Side-chain changes in a minibinder against a universal stress protein

The starting design was a 93-residue minibinder that laid its beta strands against the loops and helices of a universal stress protein from Myxococcota. Everything said here about structures and binding comes from computational prediction, and none of it was measured.

Target sequence: MDRILVGLDASKRATEVLDAAVDLVQRTGGKLQLFRAVGLPAEMPTNIWSMPPSQVIETFLSTARADLEELSKRVPPDLLEGTTAQVGVAWDAICAYAHEHDVDLIVIGSHGYGLLDRLVGTTAAKIVNHADRSVLVVRPKGGLGTNAAT

Starting binder sequence: NPYKGSRLMIMNLLLKGRVNVNAYLDGKLIHEEAQPLKLKDFKAFSEKMVDEVLDDLGIDKKDVDIEVTEDSEQVGKEPSDRLYYFVYKIQVN

Predicted starting complex, target first:
């Protein structure tokens, strides 16, 4: 179990998922790759209204890359293999990346229900159903045990 | 009207046969959705999404000004990495 892909979204729960993954590799060995499918952020800059849509999309890309870099500071440097932000639907991009890079384990959060009750499935459920790799789904324990490994 | 003067942005992004919808009210995410969607169905889906978000907020469509941008752009190295989008900027009056 050498290469672990951690799928991180823009939610507050991302730190809980990452800290669990760090704790796992500290106990078992291996290295982390941090991954975010470039979706839309939870909060938008207030100046976005005057921006062309292409600049809005680039803002999301740069925001996701910056957020992922900040999250990476929670990982001890000797355990961090790298970070990747790619445009795509989260479950599909994560599964494709894991296949392309021969990842041993995918670590993701348990996704809660979205804003509308007609959303089709969860990212976690789709990853479990479509991945050709082992998947670990992290469920939060109310914020206990944040590993500030830095 | 609790939303008078508010700005609603709905971003419908289609890539590789999947649509991603995010709606923001004054910059805060209020709706997120992702599902399979064929390009031929994208326009109708996007129009319905605007109606659904306005309905969920209790905002009458006659009380808004809507600016829509429809375009596509290359967002990756492969030809299939072409992003199609409908972006709605909605001013609530």
């Amino acid at each position: 179990m050498d290469r672990i892909l951690v799928g991180l979204d823009a939610s507050k729960r991302a730190t809980e998922v990452l800290d669990a993954a760090v704790d796992l590799v500290q106990r078992t060995g291996g290295k982390l790759q941090l991954f975010r499918a470039v979706g839309l952020p939870a909060e938008m800059p207030t100046n976005i209204w005057s921006m062309p849509p292409s600049q809005v999309i680039e803002t999301f890309l740069s925001t996701a890359r910056a957020d992922l870099e900040e999250l990476s500071k929670r990982v001890p440097p000797d355990l961090l293999e790298g970070t990747t932000a790619q445009v795509g639907v989260a479950w599909d991009a994560i599964c494709a990346y894991a296949h392309e890079h021969d990842v041993d384990l995918i670590v993701i959060g348990s996704h809660g229900y979205g804003l509308l009750d007609r959303l089709v499935g969860t990212t976690a459920a789709k990853i479990v159903n479509h991945a050709d790799r082992s998947v670990l789904v992290v469920r939060p324990k109310g914020g206990l045990g944040t590993n500030a490994a830095t | 009207n609790p939303y008078k003067g508010s700005r609603l942005m709905i971003m419908n992004l289609l890539l590789k046969g999947r649509v991603n919808v995010n709606a923001y009210l004054d910059g805060k995410l209020i709706h997120e959705e992702a599902q399979p969607l064929k390009l031929k169905d994208f326009k109708a889906f996007s129009e319905k999404m605007v109606d659904e978000v306005l309905d969920d907020l209790g905002i009458d469509k006659k009380d808004v000004d809507i600016e829509v941008t429809e375009d596509s752009e290359q967002v990756g190295k492969e030809p299939s990495d072409r992003l199609y989008y409908f972006v709605y900027k909605i001013q609530v009056n």

The binder's Met11, Leu13 and Asn22 gathered around target Leu40, while its Arg7, Met9 and Lys89 met target Trp49. Its fifth strand covered target Pro53 and Ile57, and its Gly27 and Leu29 made backbone hydrogen bonds to target Met44 and Ala42. Each design was compared with the reference, meaning the best design up to that point.

M11R was strongly disfavored by the calculation. Binder Met11 had rested on target Leu40, and with arginine the complex had no reliable predicted arrangement. A charge was probably hard to accommodate on this nonpolar patch.

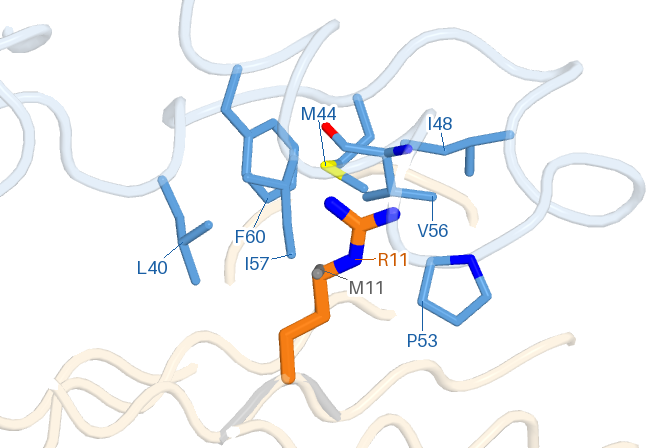
M11R overlaid on the reference pose near target Leu40 and Pro53, with the old side chain gray, the new one orange and target residues blue. These views use one predicted model apiece and draw its polar contacts as dashes; some don't hold up in repeat predictions, and the text doesn't count them.

R7I/L8I was predicted to weaken binding. Binder Arg7 had lain against target Trp49, which binder Leu8 only grazed. The variant could not be placed with confidence, and neither mutation can be blamed individually.

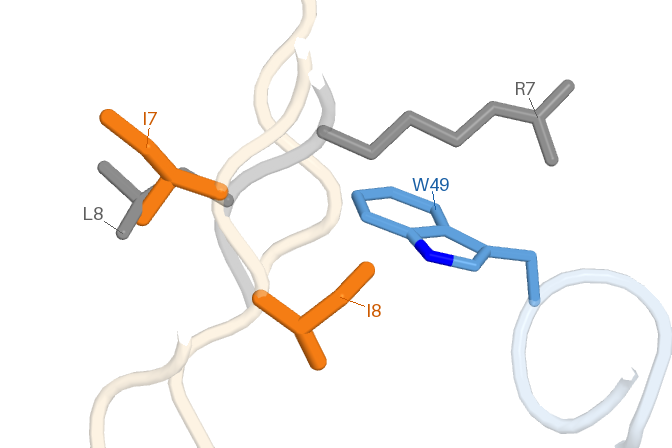
R7I/L8I overlaid on the reference pose beside target Trp49.

With L13Y/L29F, computed binding went down. Binder Tyr13 kept the contact with target Leu40 and reached target Val87, but binder Phe29 lost leucine's packing and backbone hydrogen bond with target Ala42. Elsewhere the binder gained contacts with target Val89 and Asp92, while its Asn22 left target Leu40. The losses may have outweighed the gains.

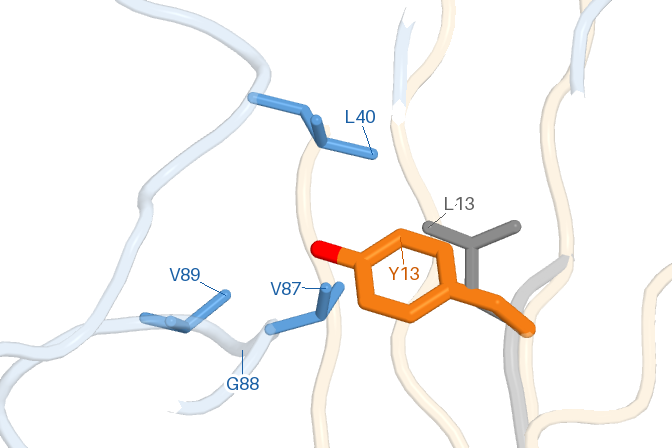
L13Y near target Leu40 and Val87, with the old binder overlaid on the new pose.

The predicted effect of R18W was negative. Binder Arg18 had no consistent target contact in the reference, and the variant's placement was uncertain, so the contacts do not explain this result.

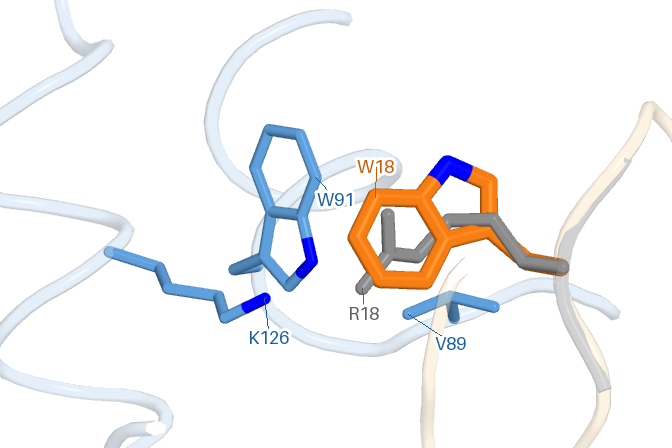
R18W overlaid on the reference pose near target Val89, Trp91 and Lys126.

K89D/I90L was predicted to destabilize the complex. Binder Lys89 had packed against target Trp49 and hydrogen-bonded to the target backbone at Trp49 and Met51, whereas binder Ile90 hardly reached the target. No dependable pose emerged. Aspartate is short and cannot donate those bonds, a plausible cause, although it was not tested alone.

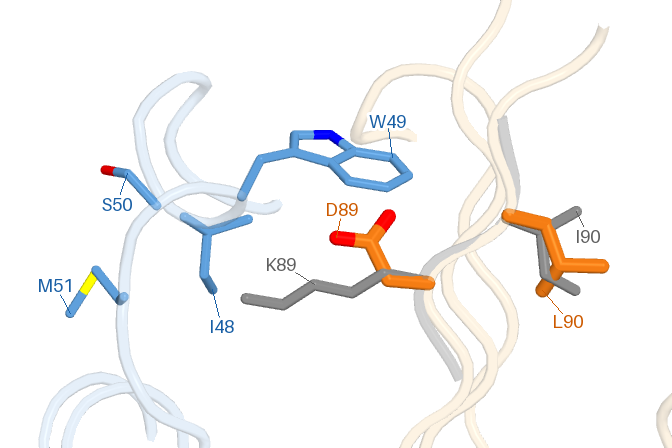
K89D/I90L overlaid on the reference pose beside target Trp49 and Met51.

M11W/Y24F was predicted to strengthen binding greatly, and this design became the reference. Where methionine had touched only target Leu40, binder Trp11 also reached target Pro53, Val56 and Ile57, suggesting that its broad ring bridged the nonpolar faces of a loop and a helix. Binder Phe24 gave up tyrosine's hydrogen bond to the backbone of target Pro41 and lay against target Leu40 and Met44. Binder Ala34 also picked up target Asp92. This comparison alone could not divide the credit between the mutations.

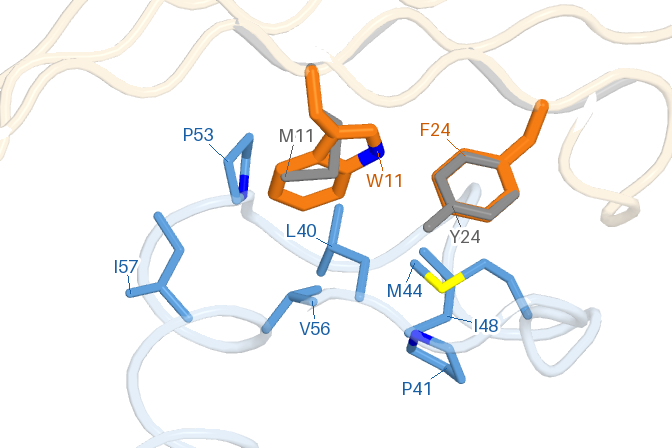
M11W/Y24F among target Leu40, Met44, Pro53, Val56 and Ile57, with the old binder overlaid on the new pose.

V75Q/V87F sent computed binding sharply down. In the reference, binder Val75 touched target Leu61 and made a backbone hydrogen bond to target Arg65, and glutamine kept neither interaction. Binder Phe87 still met target Pro53, as valine had. Either the lost loop contacts or the bulkier ring could have been responsible.

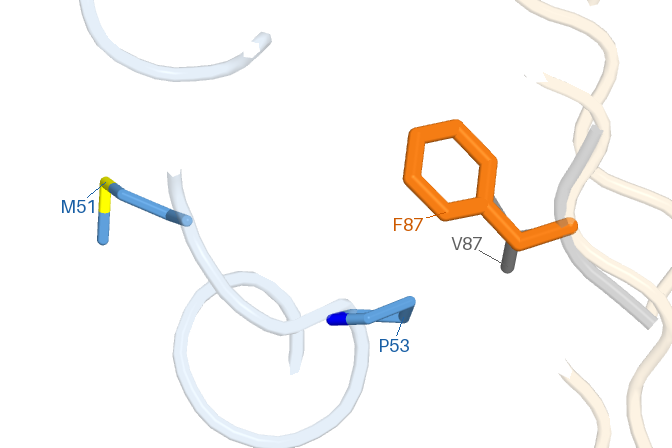
V87F beside target Met51 and Pro53.

L15Y left predicted binding essentially unchanged and was not kept. Either side chain rested on target Gln86, so the ring found no new partner. A salt bridge between binder Lys16 and target Glu100 disappeared without an evident net cost.

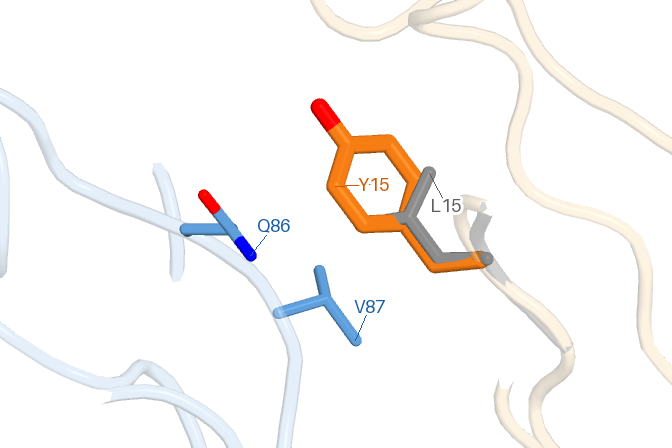
L15Y beside target Gln86 and Val87.

The calculation was indifferent to E73K, so the reference stayed. Binder Glu73 had only brushed target Ser54 and Ile57, while lysine formed a salt bridge with target Glu58. Surface ion pairs often add little because water already solvates both charges well, which may have applied here.

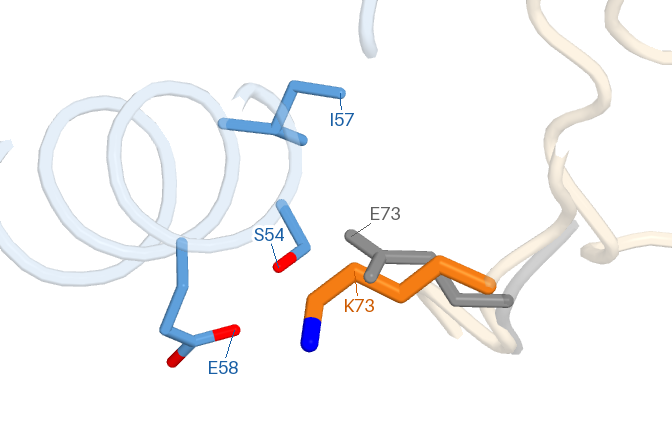
E73K near target Ser54, Ile57 and Glu58.

R18E was disfavored by the calculation. In this reference, binder Arg18 formed a salt bridge with target Asp92, and glutamate put a negative charge there instead. Repulsion is the likely explanation, though the binder also lost contacts with target Gln86, Val87 and Val89.

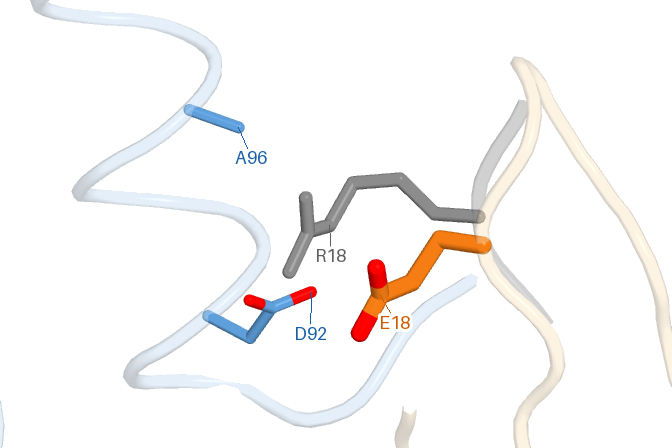
R18E beside target Asp92 and Ala96.

L29M had a positive predicted effect and was carried forward. Like leucine, binder Met29 packed against target Ala42 and held the backbone hydrogen bond to it. The only added contact was between binder Lys28 and target Glu43, which leaves the reason for the gain unclear.

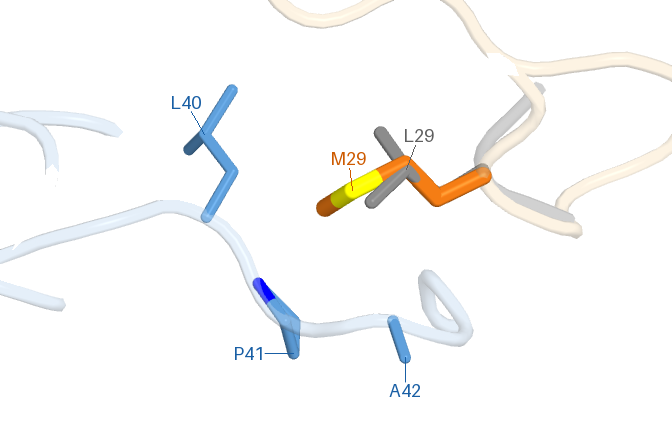
L29M beside target Leu40, Pro41 and Ala42.

Computed binding fell with M9R. Binder Arg9 still touched target Trp49, but binder Lys89 lost both its packing and its hydrogen bond there, and binder Leu13 left target Val87. Another positive charge near the binder's Arg7 and Lys89 may have unsettled that cluster.

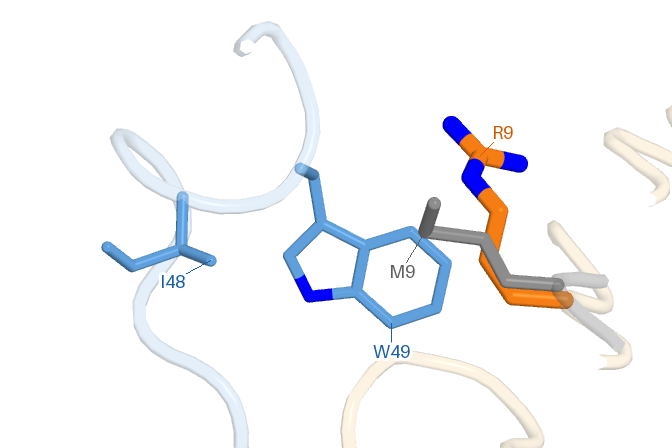
M9R beside target Ile48 and Trp49.

W11F/K16H was predicted to destabilize the complex severely. Binder Phe11 touched target Leu40 and Ile48 but lost tryptophan's contacts with target Met44, Pro53, Val56 and Ile57. Binder His16 merely skimmed target Gln86, where lysine had paired with target Glu100. The smaller ring probably could not span the patch, though the lost salt bridge may have contributed.

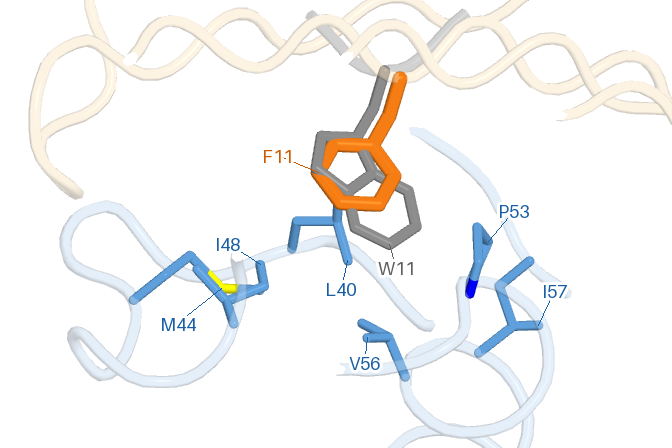
W11F among target Leu40, Ile48, Pro53, Val56 and Ile57.

W11M, a return to the starting residue, had a large negative predicted effect. Binder Met11 retained only target Leu40, and new contacts from the binder's Met29 and Lys89 did not compensate. This single mutation isolated the value of tryptophan, most likely its reach across to the target helix.

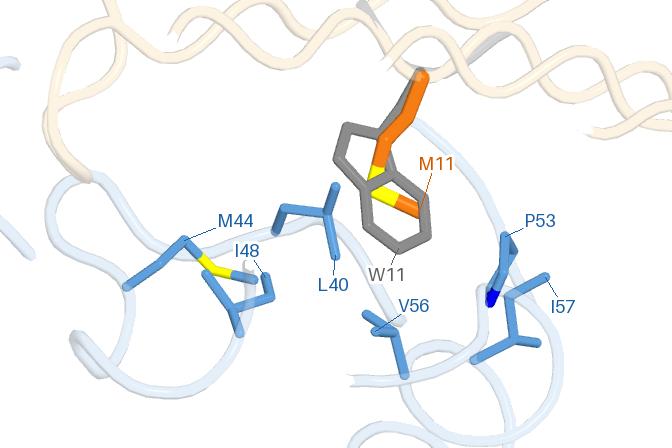
W11M among target Leu40, Met44, Pro53, Val56 and Ile57.

The calculation heavily disfavored R7I/A34N. Binder Ile7 stayed on target Trp49, but binder Lys89 lost its hydrogen bond to that residue's backbone. Binder Asn34 kept alanine's contact with target Val89 and exchanged target Asp92 for Trp91. Both designs containing R7I fared poorly, but each carried a second mutation, so its own share is unknown.

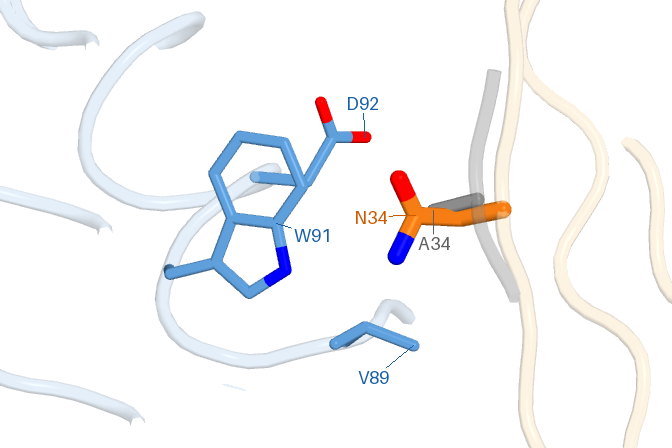
A34N near target Val89, Trp91 and Asp92.

N20S/N22F was predicted to stabilize the complex, and both mutations joined the reference. Binder Ser20 preserved asparagine's contact with target Gly88 and its hydrogen bond to the backbone of target Val89, though it no longer packed against that valine. Binder Phe22 covered target Gly39, Leu40 and Val89, where asparagine had met only the leucine. Wider nonpolar coverage may have outweighed the contacts lost elsewhere with target Glu43, Met44 and Gln86.

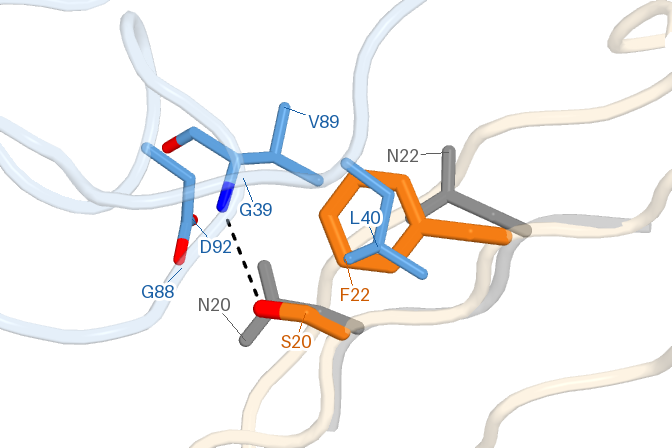
N20S/N22F near target Gly39, Leu40, Gly88 and Val89.

G27F/I90E was predicted to weaken binding drastically. Binder Gly27 had made a backbone hydrogen bond with target Met44, while binder Ile90 scarcely met target Trp49. The variant had no trustworthy placement. The loop may need backbone angles that suit glycine, or the new charge may have disturbed the strand.

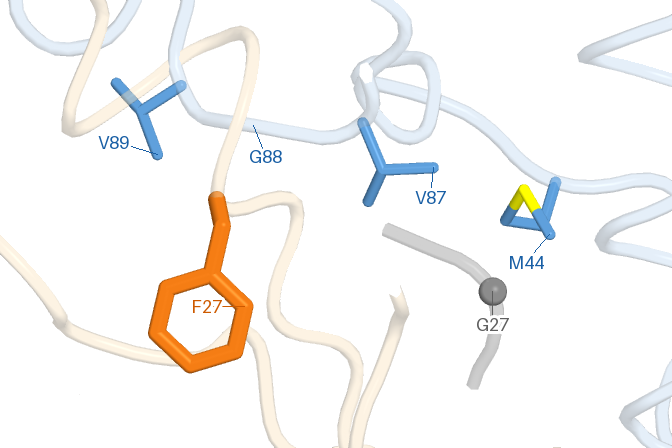
G27F overlaid on the reference pose, with target Met44 and Val89.

The best design overall combined M11W/N20S/N22F/Y24F/L29M. The calculation favored it over the start by a wide margin, and its interface was confidently predicted.

Final binder sequence: NPYKGSRLMIWNLLLKGRVSVFAFLDGKMIHEEAQPLKLKDFKAFSEKMVDEVLDDLGIDKKDVDIEVTEDSEQVGKEPSDRLYYFVYKIQVN

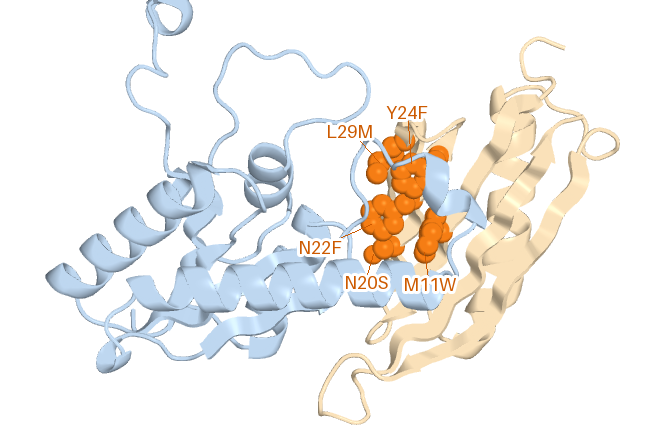
The whole final complex, with the target pale blue, the binder pale orange and the side chains that differ from the start as orange spheres.

Against this target, the predictions favor broad nonpolar coverage of its Leu40 and the nearby helix. The clearest preference is for tryptophan at binder position 11, reaching target Pro53, Val56 and Ile57. Methionine is favored over leucine at binder position 29, while the binder's Ser20, Phe22 and Phe24 are supported only as members of paired mutations.

Around that center, the favored designs keep the binder's Arg7, Met9 and Lys89 on target Trp49, its positive Arg18 opposite target Asp92, its small Ala34 nearby, and its Val75 and Val87 on target Leu61 and Pro53. They also preserve the backbone hydrogen bonds from binder Gly27 and position 29 to the target loop. The predictions argue against a smaller or charged residue at binder position 11, arginine at 9, and glutamate or tryptophan at 18. They also suggest that an extra surface salt bridge need not improve computed binding.